# Fitting a minibinder to a Caulobacter nuclease

How do two helices cover a surface that mixes greasy side chains, exposed backbone and clustered arginines? Burying nonpolar atoms pays, but every polar group stripped of water needs a new partner. That is the problem posed by this site on the putative pre-16S rRNA nuclease of Caulobacter vibrioides.

Target: MPVLDIEDFADALPQYAAVVGLDPGEKTIGVAVSDVTRTVASPLALIEKTKFSKDAEQLFKLMDSRGAVAIVIGLPMNMDGTEGVRCQSNRALGRNLLRLKPDLPITFWDERLSTAAVTRVLIDEHDISRKRRDEVVDKMAAGWILQGALERLRGL

Starting 69-residue minibinder: NPASIEELELMIEEVKELIKIAKELMEELEKDGMKSEQDRQFYSNLKEVSKYYKRQLKRLEKMLEEAKQ

Predicted complex (target, then binder):
């Protein structure tokens, strides 16, 4: 199954099941989860990146624990609408997850369409108490990405 | 199955913790005087983040109330 556009993603979802949102970074993957009605996104976890197979195993355990059946991956698009290296890396993550689970519904979410831009500014501009700020920012970013996608899904 | 009481309570606690951390960071910035433009921008961003998750908390609390009926 290819990665789905948002409309086909919505059609693939059962009536009641959570979805997760991913904010992949250099060293971590921020994970958020929805409730089963997909009304509210909440930050869930940070996965420290090691090997893809181990990262995916952690992700699938988190999904199973919350009854999540599908994945939204953030795309940090350039302001002119082009994709940089980070977007290509995030698309590769989606392809690799589909190799493990070919029927897994996966869509991308343009981060410019949510409040995630605020989170990116926090990450890029501060060194002070870096671990504590990184913890807050990474958890919140995945939640904003997912919430933006949930609001689009509600509007379809 | 609609969201359970247990699921909603878990999500509420997760959001409350984030609001608390954002508030603590804002208080640290206020104590330090926010003399740089970067600190003022970070404070403004934390304020918007706090407002956002306070709205999400109200939505979750409403869902919890409805689930208990």

All structures and binding effects here are computed, not measured, and may be mistaken. Each variant is compared with the reference, the best design so far.

## Y52F

The binder's Y52, on helix 2, lies against target W144 and Q147. The Y52F variant is predicted to bind more strongly than the starting design and becomes the reference. F52 keeps both neighbours and adds target G143, so the ring probably settles better without its hydroxyl.

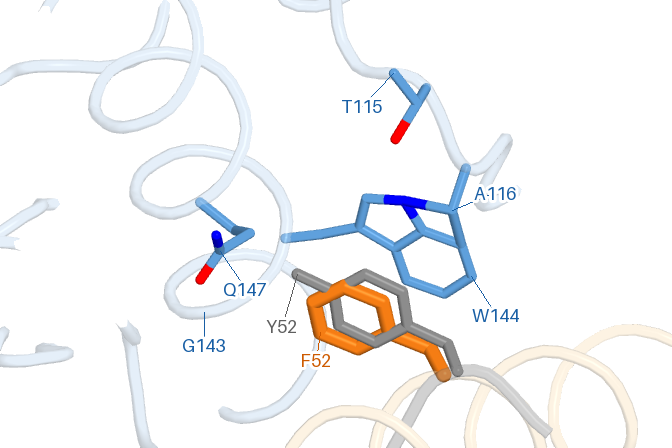
Y52F beside target G143, W144 and Q147, with the old side chain gray, the new one orange and target residues blue. These views use one predicted model apiece and draw its polar contacts as dashes; only those that persist from model to model count as bonds in the text.

## V49L

One turn away, binder V49 touches target M140. Carrying V49L, the binder improves in predicted binding, and the change is kept. Leucine also reaches target W144, suggesting that its extra length helps.

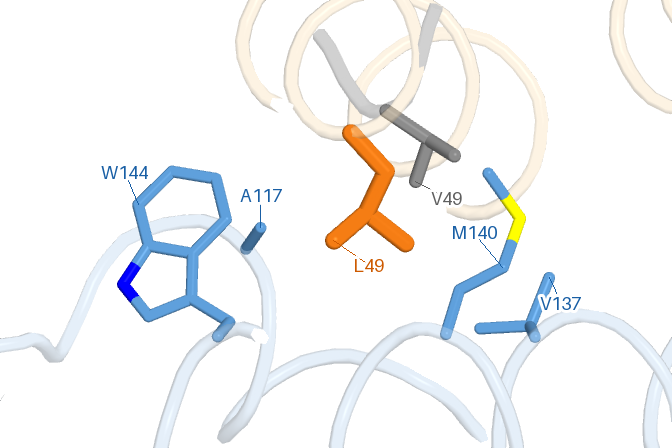
V49L with target M140 and W144.

## L10I+E14M

On helix 1, binder L10 rests against target R66, while E14 grazes target P43 and L44. Predicted binding deteriorates sharply versus the reference. No reliable bound arrangement emerges, so contacts cannot explain the loss.

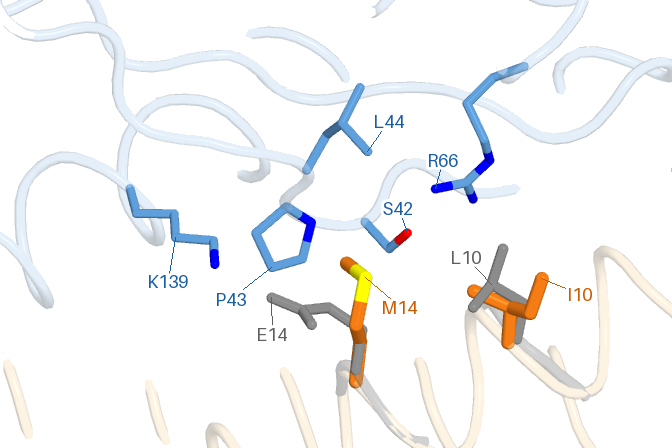
L10I+E14M overlaid on the reference pose, near target P43, L44 and R66.

## N1H+F42L+Q56N

Binder N1 skims target Y16, V36 and T37, and F42 meets target R133 and V137. Binder Q56 touches target V40 and hydrogen-bonds to Q147 and the A41 backbone. The variant is predicted to underperform the reference. N56 preserves those bonds, but L42 shifts to target I123. That shift may be costly, though no change is isolated.

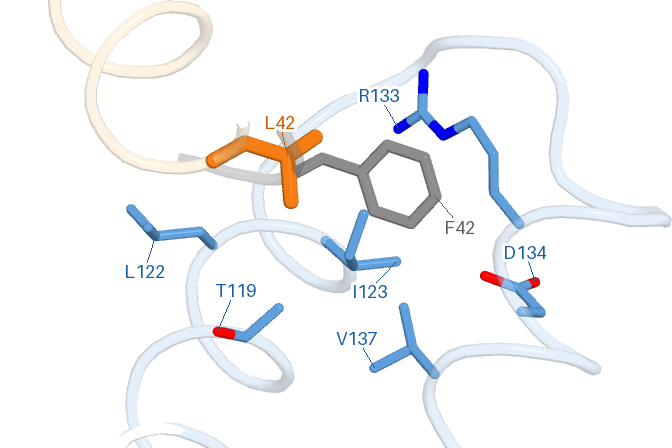
F42L with target I123, R133 and V137.

## Y53R+R59T

Binder Y53 sits against target P43 and M140, hydrogen-bonding to the latter's backbone. Binder R59 contacts target V40, the T39 backbone and, through a salt bridge, E151. The variant is expected to bind far more weakly than the reference. Its placement is uncertain; burying a charge at 53 or removing the salt bridge could each contribute.

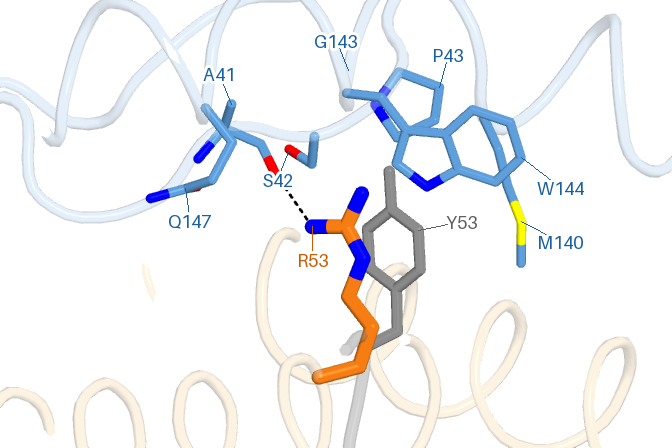
Y53R with target P43, M140 and W144.

## M11L+M63H

Binder M11 lies against target S34 and D35, and M63 against target D35, T39 and V40. With both replaced, modelled binding is severely impaired. L11 trades target S34 for S42, and H63 retains only T39. Flexible methionines may follow this surface better.

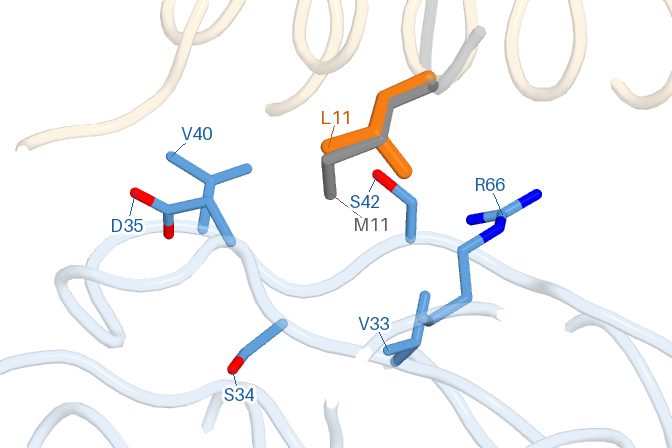
M11L with target S34, D35 and S42.

## L49M

Binder L49 spans target M140 and W144. With methionine there, predicted binding holds about steady, and the reference keeps leucine. M49 reaches the same pair, apparently doing the same job.

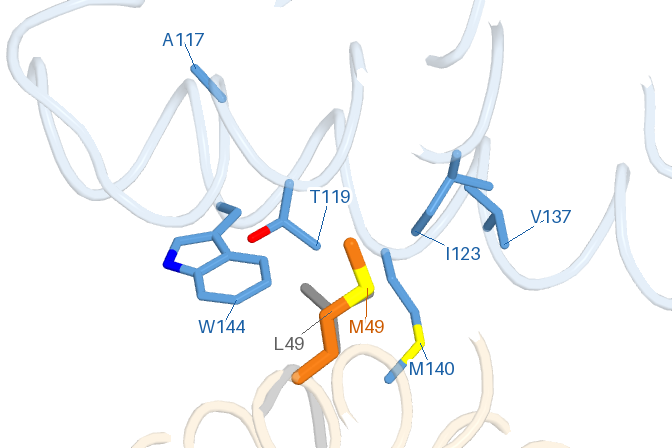
L49M with target M140 and W144.

## E14D+F42L+F52E

Binder E14 brushes target P43 and L44, F42 touches target R133 and V137, and F52 covers target G143, W144 and Q147. The variant falls far below the reference in predicted binding. It has no dependable pose. Putting a carboxylate in place of the ring at 52 is one plausible cause.

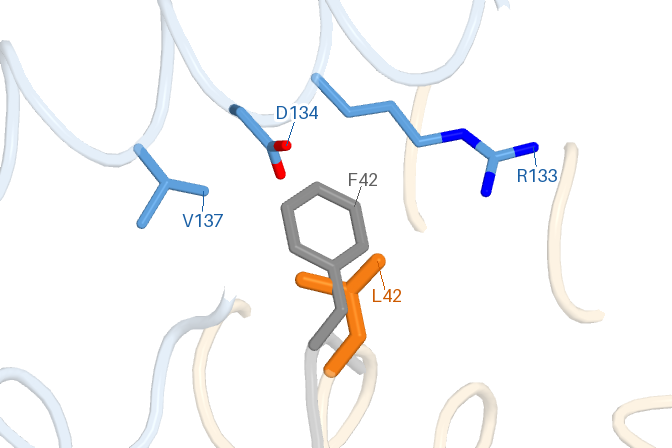
F42L overlaid on the reference pose, near target R133, D134 and V137.

## L49K

Lysine replaces binder L49, the neighbour of target M140 and W144. The variant is predicted to bind about as strongly as the reference, which stays. K49 keeps both contacts, probably using its hydrocarbon stem while the charged tip remains in water.

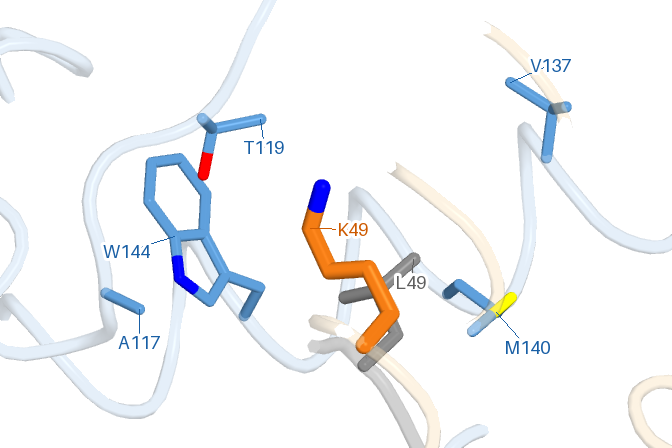
L49K with target M140 and W144.

## M11I

Binder M11, beside target S34 and D35, now changes alone. Carrying M11I, the binder is impaired in predicted binding. I11 only grazes target S42, while binder E7 and L10 lose their contacts. Branching close to the backbone may disturb the seating of this end of helix 1.

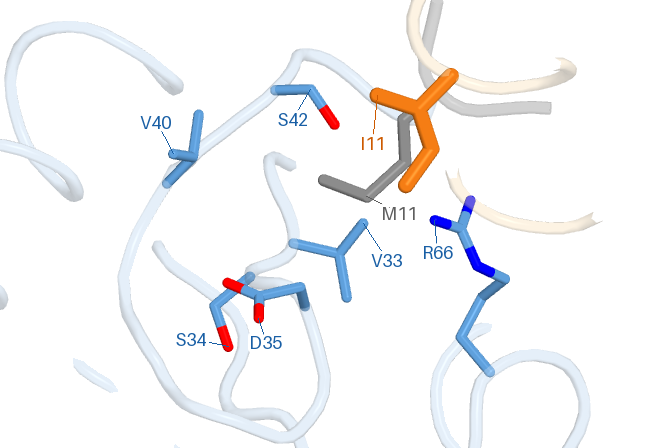
M11I with target S34, D35 and S42.

## F52M+M63L

Binder F52 contacts target G143, W144 and Q147, and M63 contacts target D35, T39 and V40. Computed binding declines versus the reference. M52 retains only W144 and L63 only T39, so thinner packing at either site could be responsible.

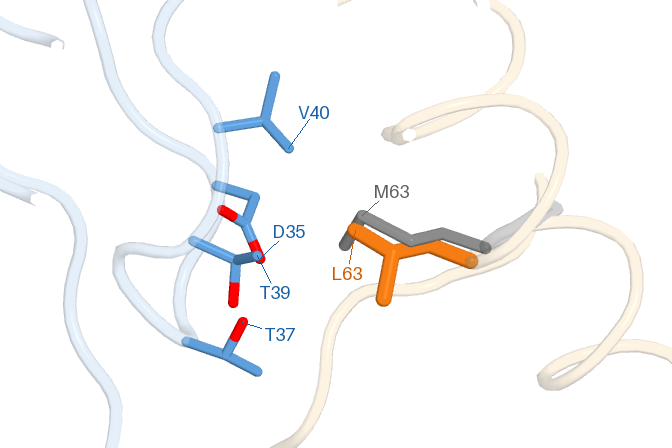
M63L with target D35, T39 and V40.

## L25F+E28A

On helix 1, binder L25 leans on target R133 and V136, while E28 has no lasting target contact. The variant is predicted to perform much like the reference and is not kept. F25 adds target R132, a reminder that extra contact need not bring a net gain.

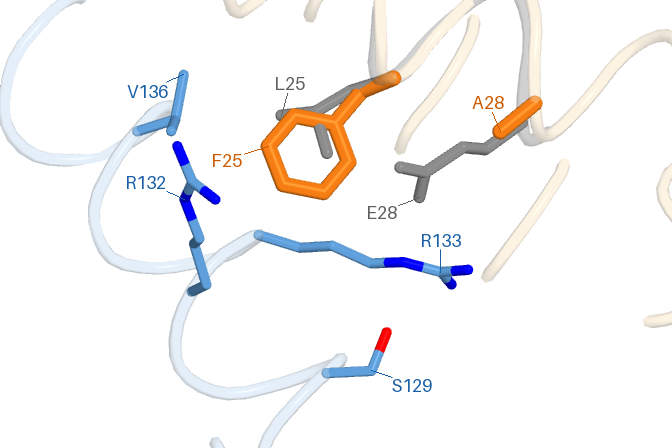
L25F+E28A with target R132, R133 and V136.

## F52N

Asparagine replaces the binder ring that covers target G143, W144 and Q147. This variant is predicted to engage far less strongly than the reference. No trustworthy pose results, but the lone change suggests that a small polar group cannot replace the ring's broad nonpolar face.

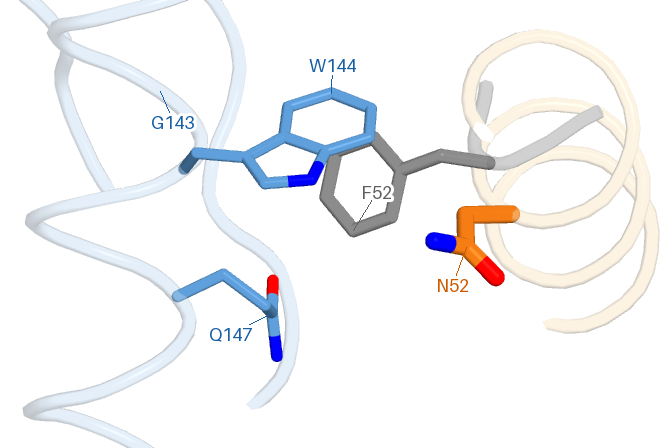
F52N with target G143, W144 and Q147.

## N1M+M63H

Binder N1 lightly touches target Y16, V36 and T37, and M63 lies across target D35, T39 and V40. With these changes, expected binding is weaker than the reference's. H63 hydrogen-bonds to target D35 and T37 but leaves V40. The new bonds may not repay the lost packing, although N1M could also contribute.

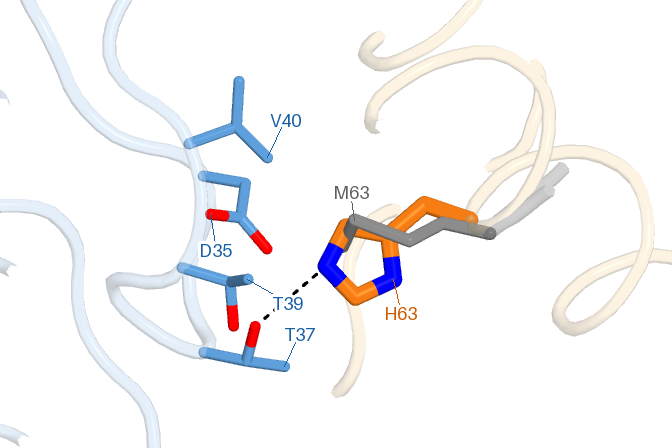
M63H with target D35, T37, T39 and V40.

## N1V+E7W+E14I

Binder N1 and E14 make only glancing contacts, whereas E7 touches target D35 and hydrogen-bonds to the V36 backbone. Predicted binding drops steeply versus the reference. W7 spreads over target V33, S34 and D35 without that bond, and binder L10 leaves target R66. The bulky ring may displace its neighbours, but its effect is not isolated.

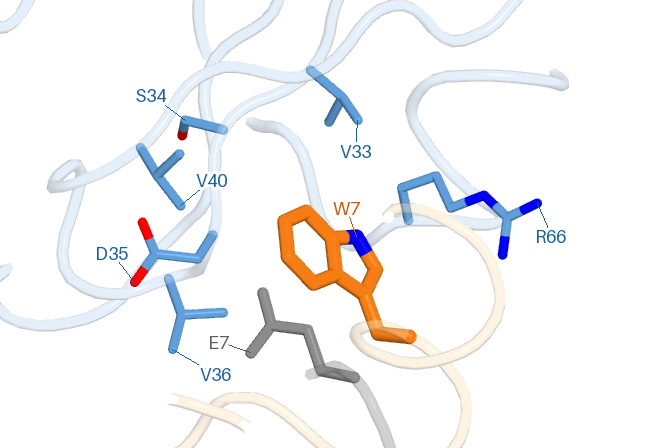
E7W with target V33, S34, D35 and V36.

## L49Q+F52I+M63L

Binder L49 and F52 flank target W144, while M63 rests on the target loop around T39. The variant is predicted to underperform the reference by a wide margin. It cannot be placed reliably, perhaps because packing weakens at several points along helix 2.

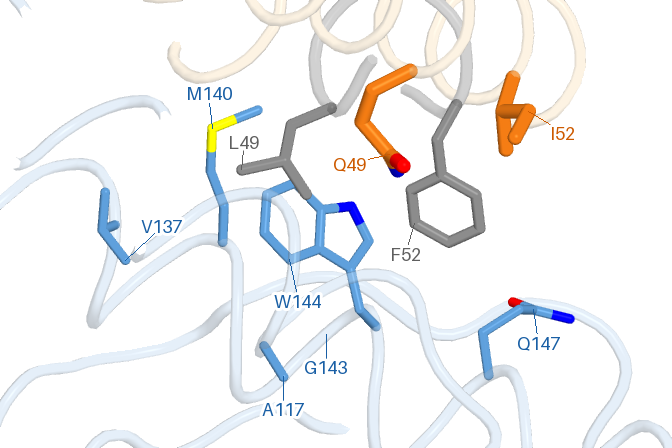
L49Q and F52I with target M140, G143, W144 and Q147.

## L18I+Q56N

Binder L18, midway along helix 1, touches target P43, V136 and M140. Binder Q56 meets target V40 and bonds to Q147 and the A41 backbone. The variant is predicted to bind far more strongly and becomes the reference.

I18 retains P43 and M140, N56 keeps the hydrogen bonds with a shorter side chain, and binder M11 and E14 pick up target S42. The helices may seat better together. Neither change earns sole credit, and Q56N also appears in an earlier losing combination.

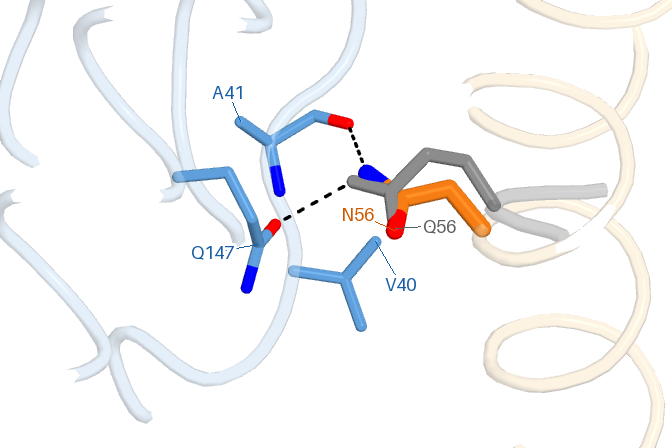
Q56N with target V40, A41 and Q147.

## L25I+D32E+N45M

Binder L25 touches target R133 and V136, and D32 has no steady partner. On helix 2, N45 meets target V118 and bonds to the T119 backbone. Carrying these changes, the binder improves in predicted binding and becomes the reference.

I25 keeps the same neighbours, E32 forms a salt bridge with target R133, and M45 nestles against target R120, V121 and V137. The longer acid and the added nonpolar surface could both help.

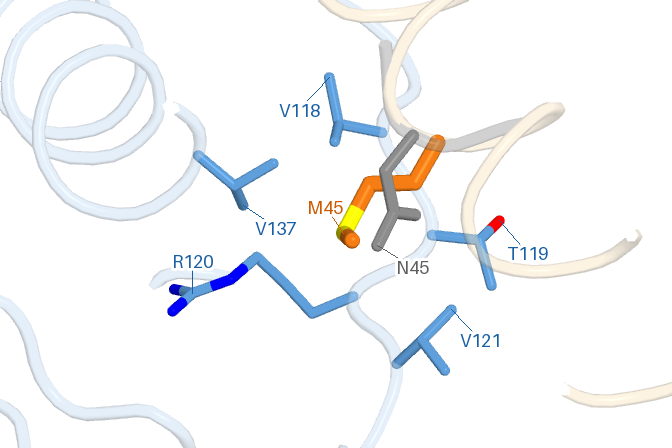
N45M with target V118, T119, R120, V121 and V137.

## L29D

Binder L29, on helix 1, rests against target R133. With aspartate there, predicted binding holds roughly steady, and leucine stays. D29 forms a salt bridge with R133 while binder E28 and E32 lose theirs, so the arginine seems merely to swap partners.

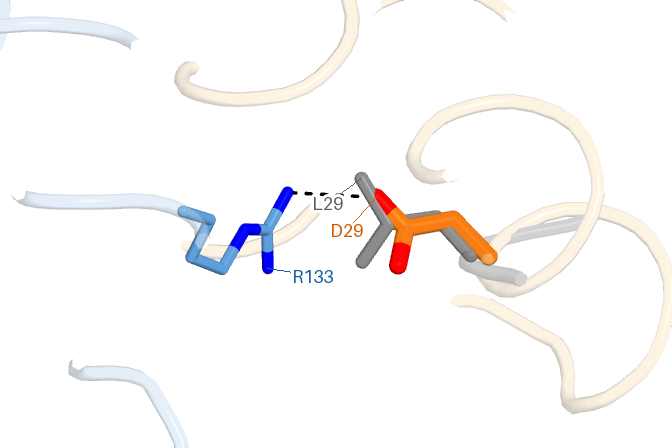
L29D with target R133.

## The resulting design

The best design carries L18I+L25I+D32E+N45M+V49L+Y52F+Q56N. Its interface is modelled with confidence, and its predicted binding is far better than the starting design's.

Final sequence: NPASIEELELMIEEVKEIIKIAKEIMEELEKEGMKSEQDRQFYSMLKELSKFYKRNLKRLEKMLEEAKQ

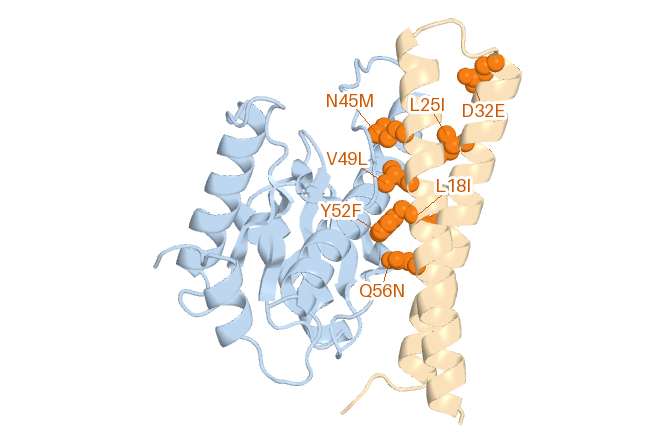
The final complex, with the target pale blue, the binder pale orange and side chains that differ from the start as orange spheres.

## What this target wants

The predictions favor a nonpolar centre over target P43, M140 and W144, supplied by binder I18, L49, F52 and Y53. Phenylalanine fares best of the residues tried at 52. Position 49 seems to need reach, with leucine, methionine and lysine serving similarly.

Around target S34 to S42, they favor binder methionines at 11 and 63, with hydrogen bonds from E7, E14 and N56. The short amide at 56 is favored in combination with I18. At the other end, I25, E32 and M45 help as a set, offering an acid to target R133 and nonpolar surface to V121, V136 and V137.

The predictions argue against a small polar residue at binder position 52 and branched replacements for M11. Combinations that replace E14, F42, M63, or Y53 and R59 also fare poorly, though individual blame is uncertain. Another acid aimed at an already paired target R133 is expected to add little.